Mutations in a minibinder against a bacterial hexapeptide repeat protein

The target is a bacterial transferase hexapeptide repeat protein, and the sequence shown may be one domain of it.

Target sequence: MKKESADPFMDWKEKLMDKEQSGNETQKTVSPASPQATPCFVAKNATIVGNVTLGKDSTVWFQAVIRGDANRIEIGARTNIQDGTIIHVDHDAPTIVEDDVTVGHQCMLHGCTIKKGALVGMSSIVLNHAVIGENSLLGAGSLVTEGTVIPPSVLAFGRPARVIRPLTEEEIAKNQANITHYVENGHAYQQGQYGEV

Starting binder, 77 residues: MENFEALSDNELMTEIFNTAYEIEDNGETRELVRKLRRLLRVLKKRNPSRIKAVVNIFKYADQFDFDPSVPDYEKED

Co-folded model of the target and the binder:
Amino acid sequence: MKKESADPFMDWKEKLMDKEQSGNETQKTVSPASPQATPCFVAKNATIVGNVTLGKDSTVWFQAVIRGDANRIEIGARTNIQDGTIIHVDHDAPTIVEDDVTVGHQCMLHGCTIKKGALVGMSSIVLNHAVIGENSLLGAGSLVTEGTVIPPSVLAFGRPARVIRPLTEEEIAKNQANITHYVENGHAYQQGQYGEV
Amino acid sequence: MENFEALSDNELMTEIFNTAYEIEDNGETRELVRKLRRLLRVLKKRNPSRIKAVVNIFKYADQFDFDPSVPDYEKED
Repeated sequence: MKKESADPFMDWKEKLMDKEQSGNETQKTVSPASPQATPCFVAKNATIVGNVTLGKDSTVWFQAVIRGDANRIEIGARTNIQDGTIIHVDHDAPTIVEDDVTVGHQCMLHGCTIKKGALVGMSSIVLNHAVIGENSLLGAGSLVTEGTVIPPSVLAFGRPARVIRPLTEEEIAKNQANITHYVENGHAYQQGQYGEV
Repeated sequence: MENFEALSDNELMTEIFNTAYEIEDNGETRELVRKLRRLLRVLKKRNPSRIKAVVNIFKYADQFDFDPSVPDYEKED
């Protein structure tokens, strides 16, 4: 007999939520980044408001909107938030994007957690209390519904997103090669290689 | 698909998870269990390290009615 129609990965959600609660003391005002947490590039036409923390060497690209007004938003070190991505929160759901994450173009992240090393494929939607596990790849155009936990080190895809298969170490490394590229490209933009943007 | 030996390892793993989700969505049938068992057997024979990755994911997903680490795919009929 199969269990009650629950997502096969529900135990990961409880485990991850416990960790998030232990660190979840909110601040309602914009906080300055730590002395070593200055992002390497924030586009002039990005909108960043409210309780938002940006980690060292993070990048926020053109027309991104990061609005931490109802709860906090944390963006980790070396994480890139690509063009047109919208990040918002709910009063009971902060958005936490950990270190070394790639968030592709035109994503919508709303009250979710993206664990270290994950890649969120362009045009994906990740809803309240969802978790994208460490080093996982969420395929472009995916919908991760409320409370869904994508396990670590998998390829997941679809509307709604489902695990397709595990990733190999080689695939994880390939997916993460983007991170270095975006940090380097952010430095180039900060140094004016493409003019004032 | 009837010729699972022709699939790549990634395609085999994809079919494993598709079949597991079909069981979850629509309930267990004899045909689906047999398909899943055969897919696991082919993958294990060809690439034992990849079967470990599949098993680890299933261990975290305890809602399936079978344990892929138990030797159903290792049993001979």

The structures and the effects on binding described here were all computed by models; none has been measured in an experiment.

The first design carried one mutation, S49K, on the binder's third helix. S49 is a small polar residue that made no steady contact with the target. The design ranked higher than the starting binder and became the template. K49 made no steady contact either, so the contacts do not explain the gain. At most, the added positive charge may have helped at longer range.

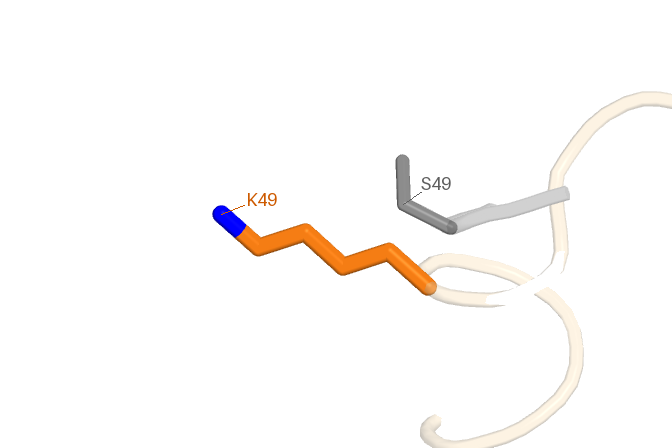
Close-up of S49K, with the old side chain in gray, the new one in orange and any target residues in blue; here no target residue is close enough to be drawn. These views use one predicted model apiece and draw its polar contacts as dashes; some don't hold up in repeat predictions, and the text doesn't count them.

The next design tested R50E, one residue along the same helix. In the template, R50 hydrogen-bonded to the backbone of target P166 and packed against target T168, although it also sat near the like-charged R165 of the target. The mutation was predicted to be strongly deleterious, and the template stayed as it was. The model no longer placed the binder with any confidence. Glutamate is shorter and carries the opposite charge, so it probably could not replace the arginine's hydrogen bond.

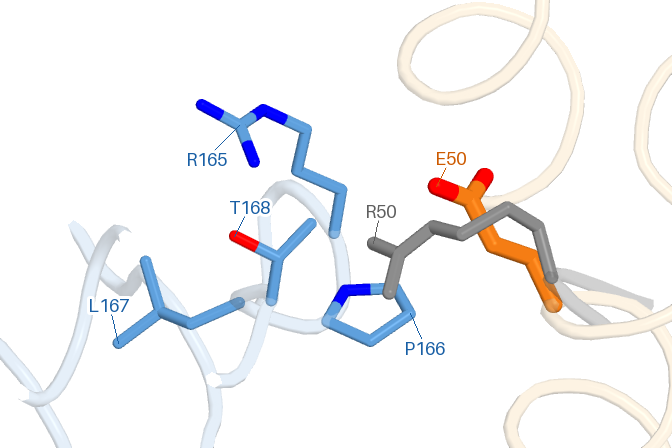
Close-up of R50E, the variant laid onto the earlier design's pose, with target residues R165, P166, L167 and T168.

Two mutations then came together: N56D on helix 3 and D62E in the loop that follows. N56 had no steady contact with the target, and D62 only grazed the target's P8 and D11. The pair was predicted to be neutral, and the template was kept. Neither new side chain held a steady contact. Both changes were small, and both were at positions with little to lose.

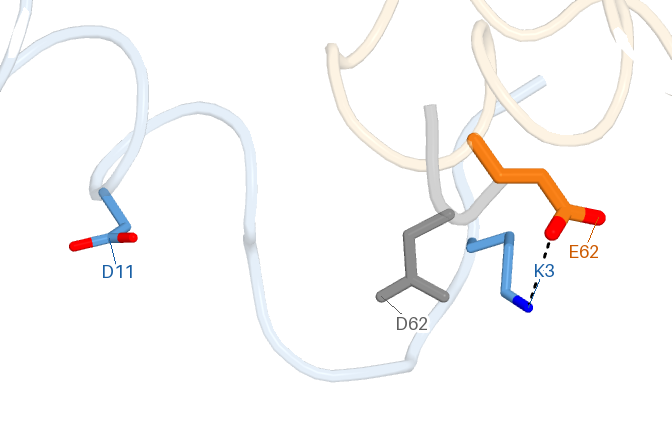
Close-up of D62E, with target residues K3 and D11.

M13A and E22D, both on the first helix, were combined next. M13 packed against R165 and P166 of the target, while E22 touched nothing on it steadily. Predicted affinity increased, and the pair was carried into the template. A13 made only light contact with target I164, R165 and P166, and D22 made none. The binder also shifted: K49 now formed a salt bridge with target E169, while Y21 lost its packing on V163. That new salt bridge may account for part of the gain, but the two mutations cannot be separated.

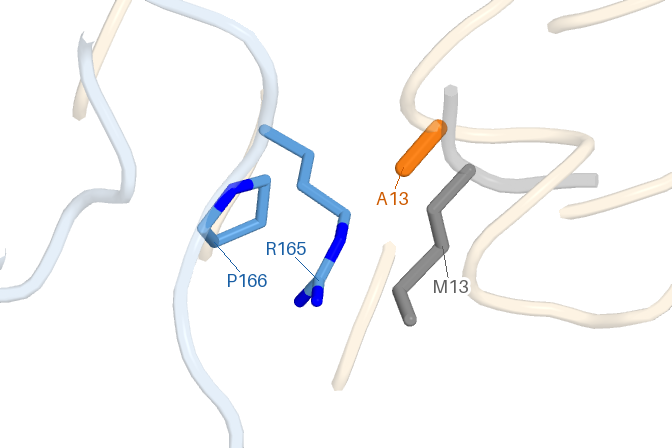
Close-up of M13A, with target residues R165 and P166.

Another pair put methionine at two positions, Y21M on helix 1 and D62M in the loop. Y21 packed on target R162 and hydrogen-bonded to the backbone of V163, whereas D62 had no steady contact in this template. Predicted binding was far weaker, so the template did not change. No reliable placement on the target remained. Methionine is greasy but cannot make the tyrosine's hydrogen bond, a likely cause of the loss, though D62M may have contributed.

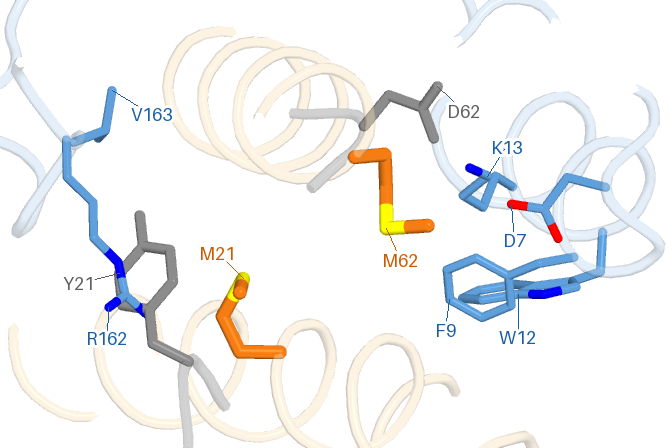
Close-up of Y21M and D62M, with target residues D7, F9, W12, K13, R162 and V163.

I57V on helix 3 was paired with Y73F in the loop near the binder's end. I57 packed on target V154 and P166, and Y73 just brushed M1 of the target. This design ranked higher, and both mutations entered the template. After a shift in pose, V57 packed on P151 and V154, while F73 had no steady contact. The slightly smaller valine may suit this greasy patch, but the shift and the second mutation leave that open.

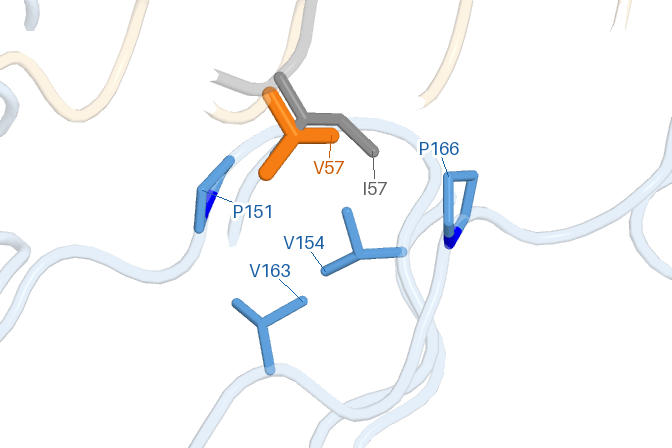
Close-up of I57V, the old binder laid onto the new pose, with target residues P151, V154, V163 and P166.

E76D changed one acid for a shorter one near the binder's C-terminus, where E76 had no steady contact with the target. The effect was predicted to be negligible, and the template stood. D76 made no steady contact either, and the charge was unchanged.

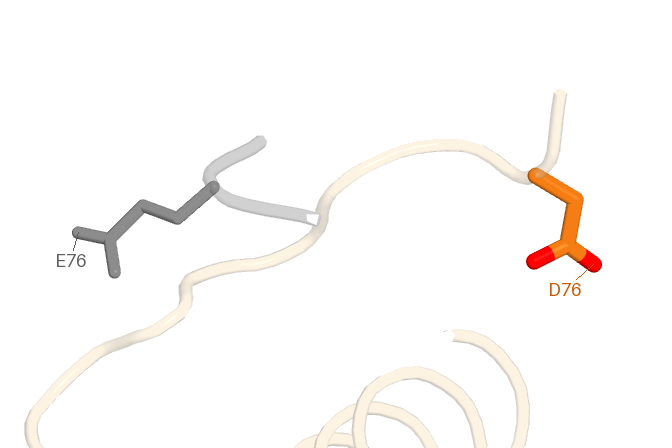
Close-up of E76D, the old binder laid onto the new pose; no target residue is close enough to be drawn.

Three mutations followed in one design: Y21R and D25G on helix 1, and Y60E in the loop. Y21 packed on target R162 and V163 and hydrogen-bonded to the backbone of V163. D25 formed a salt bridge with R162, and Y60 packed on P152. The set is expected to hurt binding badly, and it was not carried forward. R21 kept the hydrogen bond and the packing on R162 but put two positive charges close together. G25 lost the salt bridge, while E60 still packed on P152. N10 gained a hydrogen bond to target R165, which evidently did not compensate. The likeliest reason is the less favorable charge around R162, although the three mutations were not tested singly.

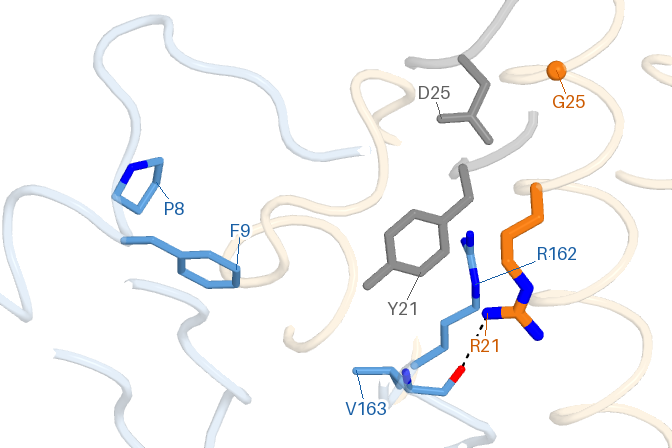
Close-up of Y21R and D25G, with target residues P8, F9, R162 and V163.

A61Y replaced a small loop residue that had no steady contact in the template with a large aromatic one. The design ranked about level with the template, which was retained. Y61 did pack on target P151 and V163, but V57 lost its own packing on P151. The new contact may simply have been offset by the lost one.

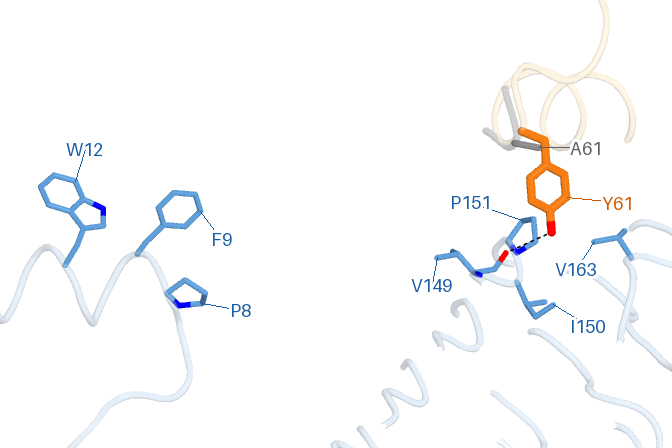
Close-up of A61Y, with target residues P8, F9, W12, V149, I150, P151 and V163.

The next design joined N10D on helix 1 with R50K and V54T on helix 3. N10 packed on target R165, V54 packed on P166, and R50 held its place by P166 and T168. Predicted affinity decreased sharply, and the template was unchanged. The binder adopted a different pose, in which D10 packed on P166 while K50 and T54 had no steady contact. Lysine kept the positive charge at position 50 but not the arginine's contacts, so charge alone may not be enough there. The blame cannot be divided among the three.

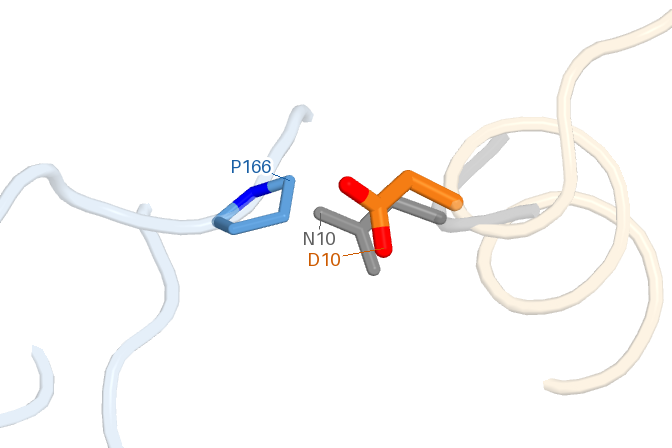
Close-up of N10D, the old binder laid onto the new pose, with target residue P166.

N10G then tested position 10 alone, where N10 packed on target R165. It was predicted to be severely deleterious, and the template remained. No dependable pose was left. Glycine has no side chain to pack on R165, and it also tends to loosen a helix; either could be the cause.

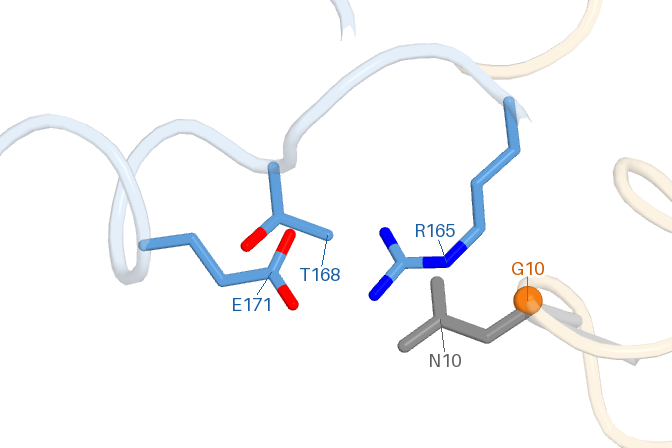
Close-up of N10G, the variant laid onto the earlier design's pose, with target residues R165, T168 and E171.

F17V on helix 1 and A53F on helix 3 were tried together. F17 packed across target V163, I164, R165 and P166, and A53 packed on P166. The pair ranked far lower, leaving the template in place, and the model lost confidence in how the binder sits. Valine is much smaller than phenylalanine and probably could not cover the same surface, though the bulk added at position 53 may also have done harm.

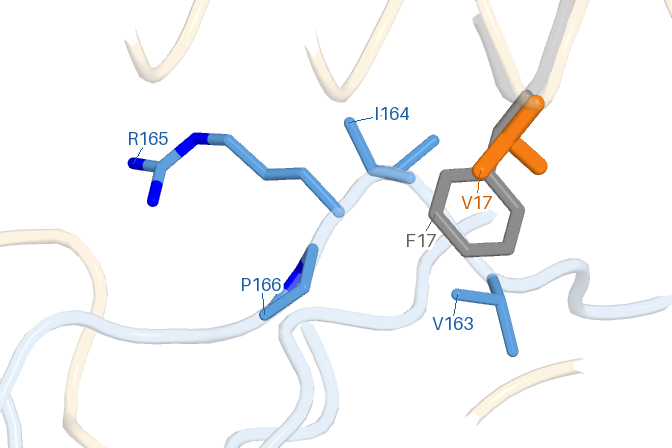
Close-up of F17V, the variant laid onto the earlier design's pose, with target residues V163, I164, R165 and P166.

Another set of three comprised R46Q on helix 2, A53K on helix 3 and Q63L in the loop. A53 packed on target P166, while R46 and Q63 had no steady contact. Predicted binding was stronger, and all three mutations joined the template. K53 kept the packing on P166 and added a salt bridge with target E169, L63 packed on V163, and Q46 still touched nothing steadily. The new charge pair and the greasy contact are both plausible sources of the gain, but their shares are unknown.

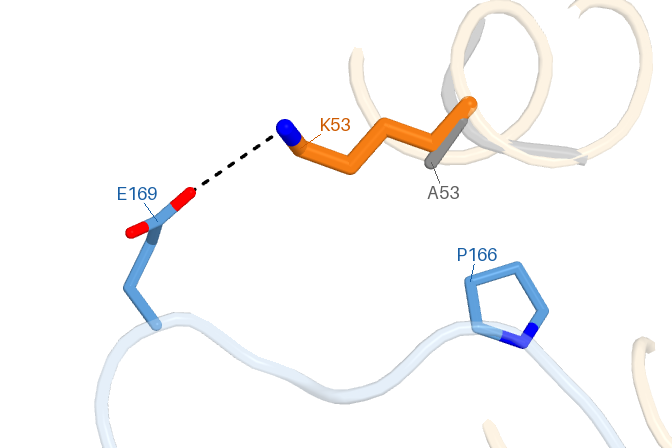
Close-up of A53K, with target residues P166 and E169.

V55R and N56K placed two positive charges side by side on helix 3, at positions without steady contact with the target. The design is expected to bind much more weakly, and the template was kept. Neither new residue made a steady contact, yet the whole pose changed. The listed contacts do not show why.

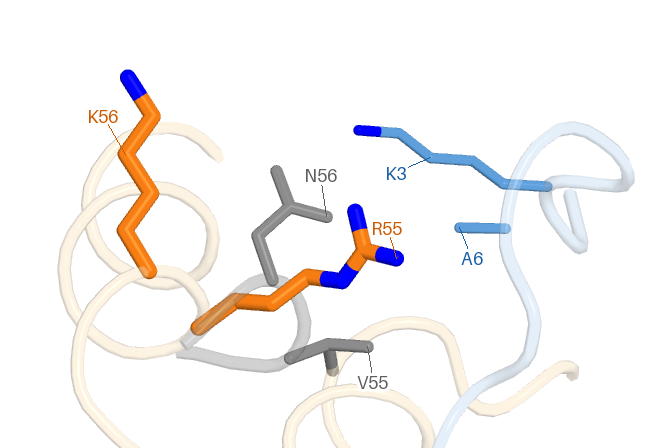
Close-up of V55R and N56K, the old binder laid onto the new pose, with target residues K3 and A6.

A13Y, F17K and D25Q all fell on helix 1. A13 lay lightly against target I164, R165 and P166, F17 packed across V163 to P166, and D25 held its salt bridge with R162. The combination ranked far lower and was not adopted. No trustworthy pose survived. Losing both the aromatic ring at 17 and the negative charge at 25 is a probable reason, with the part played by A13Y unclear.

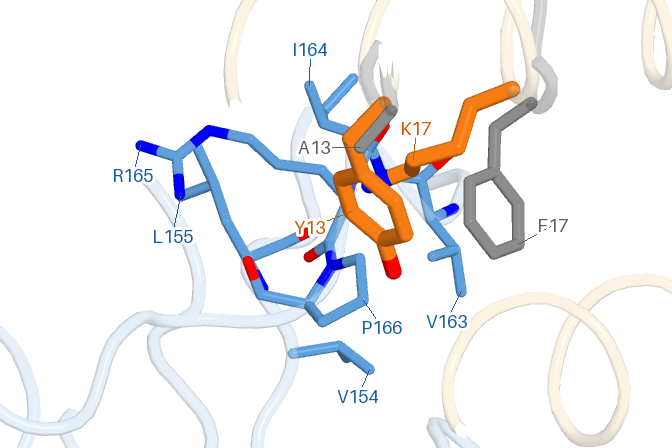
Close-up of A13Y and F17K, the variant laid onto the earlier design's pose, with target residues V154, L155, V163, I164, R165 and P166.

The overall best is therefore the design that added R46Q, A53K and Q63L to the earlier gains. It ranked far higher than the starting binder, with a confidently modelled interface.

Final binder: MENFEALSDNELATEIFNTAYDIEDNGETRELVRKLRRLLRVLKKQNPKRIKKVVNVFKYADLFDFDPSVPDFEKED

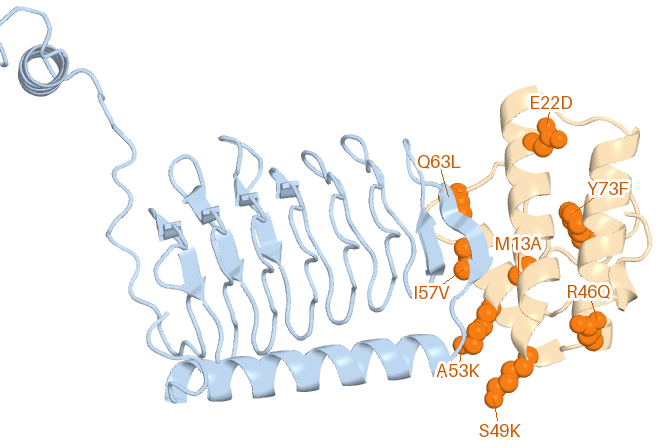
The whole final complex, with the target in pale blue, the binder in pale orange and the side chains that differ from the start as orange spheres.

For this target, the predictions favor a binder whose first and third helices cover the strand from R162 to P166. On helix 1, they favor asparagine at 10, since glycine alone was costly. They also favor a broad aromatic at 17, a tyrosine at 21 that both packs and hydrogen-bonds, and an acid at 25 to pair with target R162. The evidence at 17, 21 and 25 comes only from combined mutations. Position 13 tolerated a small alanine. On helix 3, arginine at 50 looks hard to replace: glutamate failed alone, and lysine failed in company. Lysine at 53 can reach target E169, while modest greasy residues at 54 and 57 suit the surface around P151, V154 and P166. In the loop, Y60 packs on the prolines P151 and P152, and leucine at 63 adds contact with V163. The main things to avoid are extra positive charge beside R162, shrinking F17, and paired positive charges at 55 and 56, even though those two positions do not touch the target.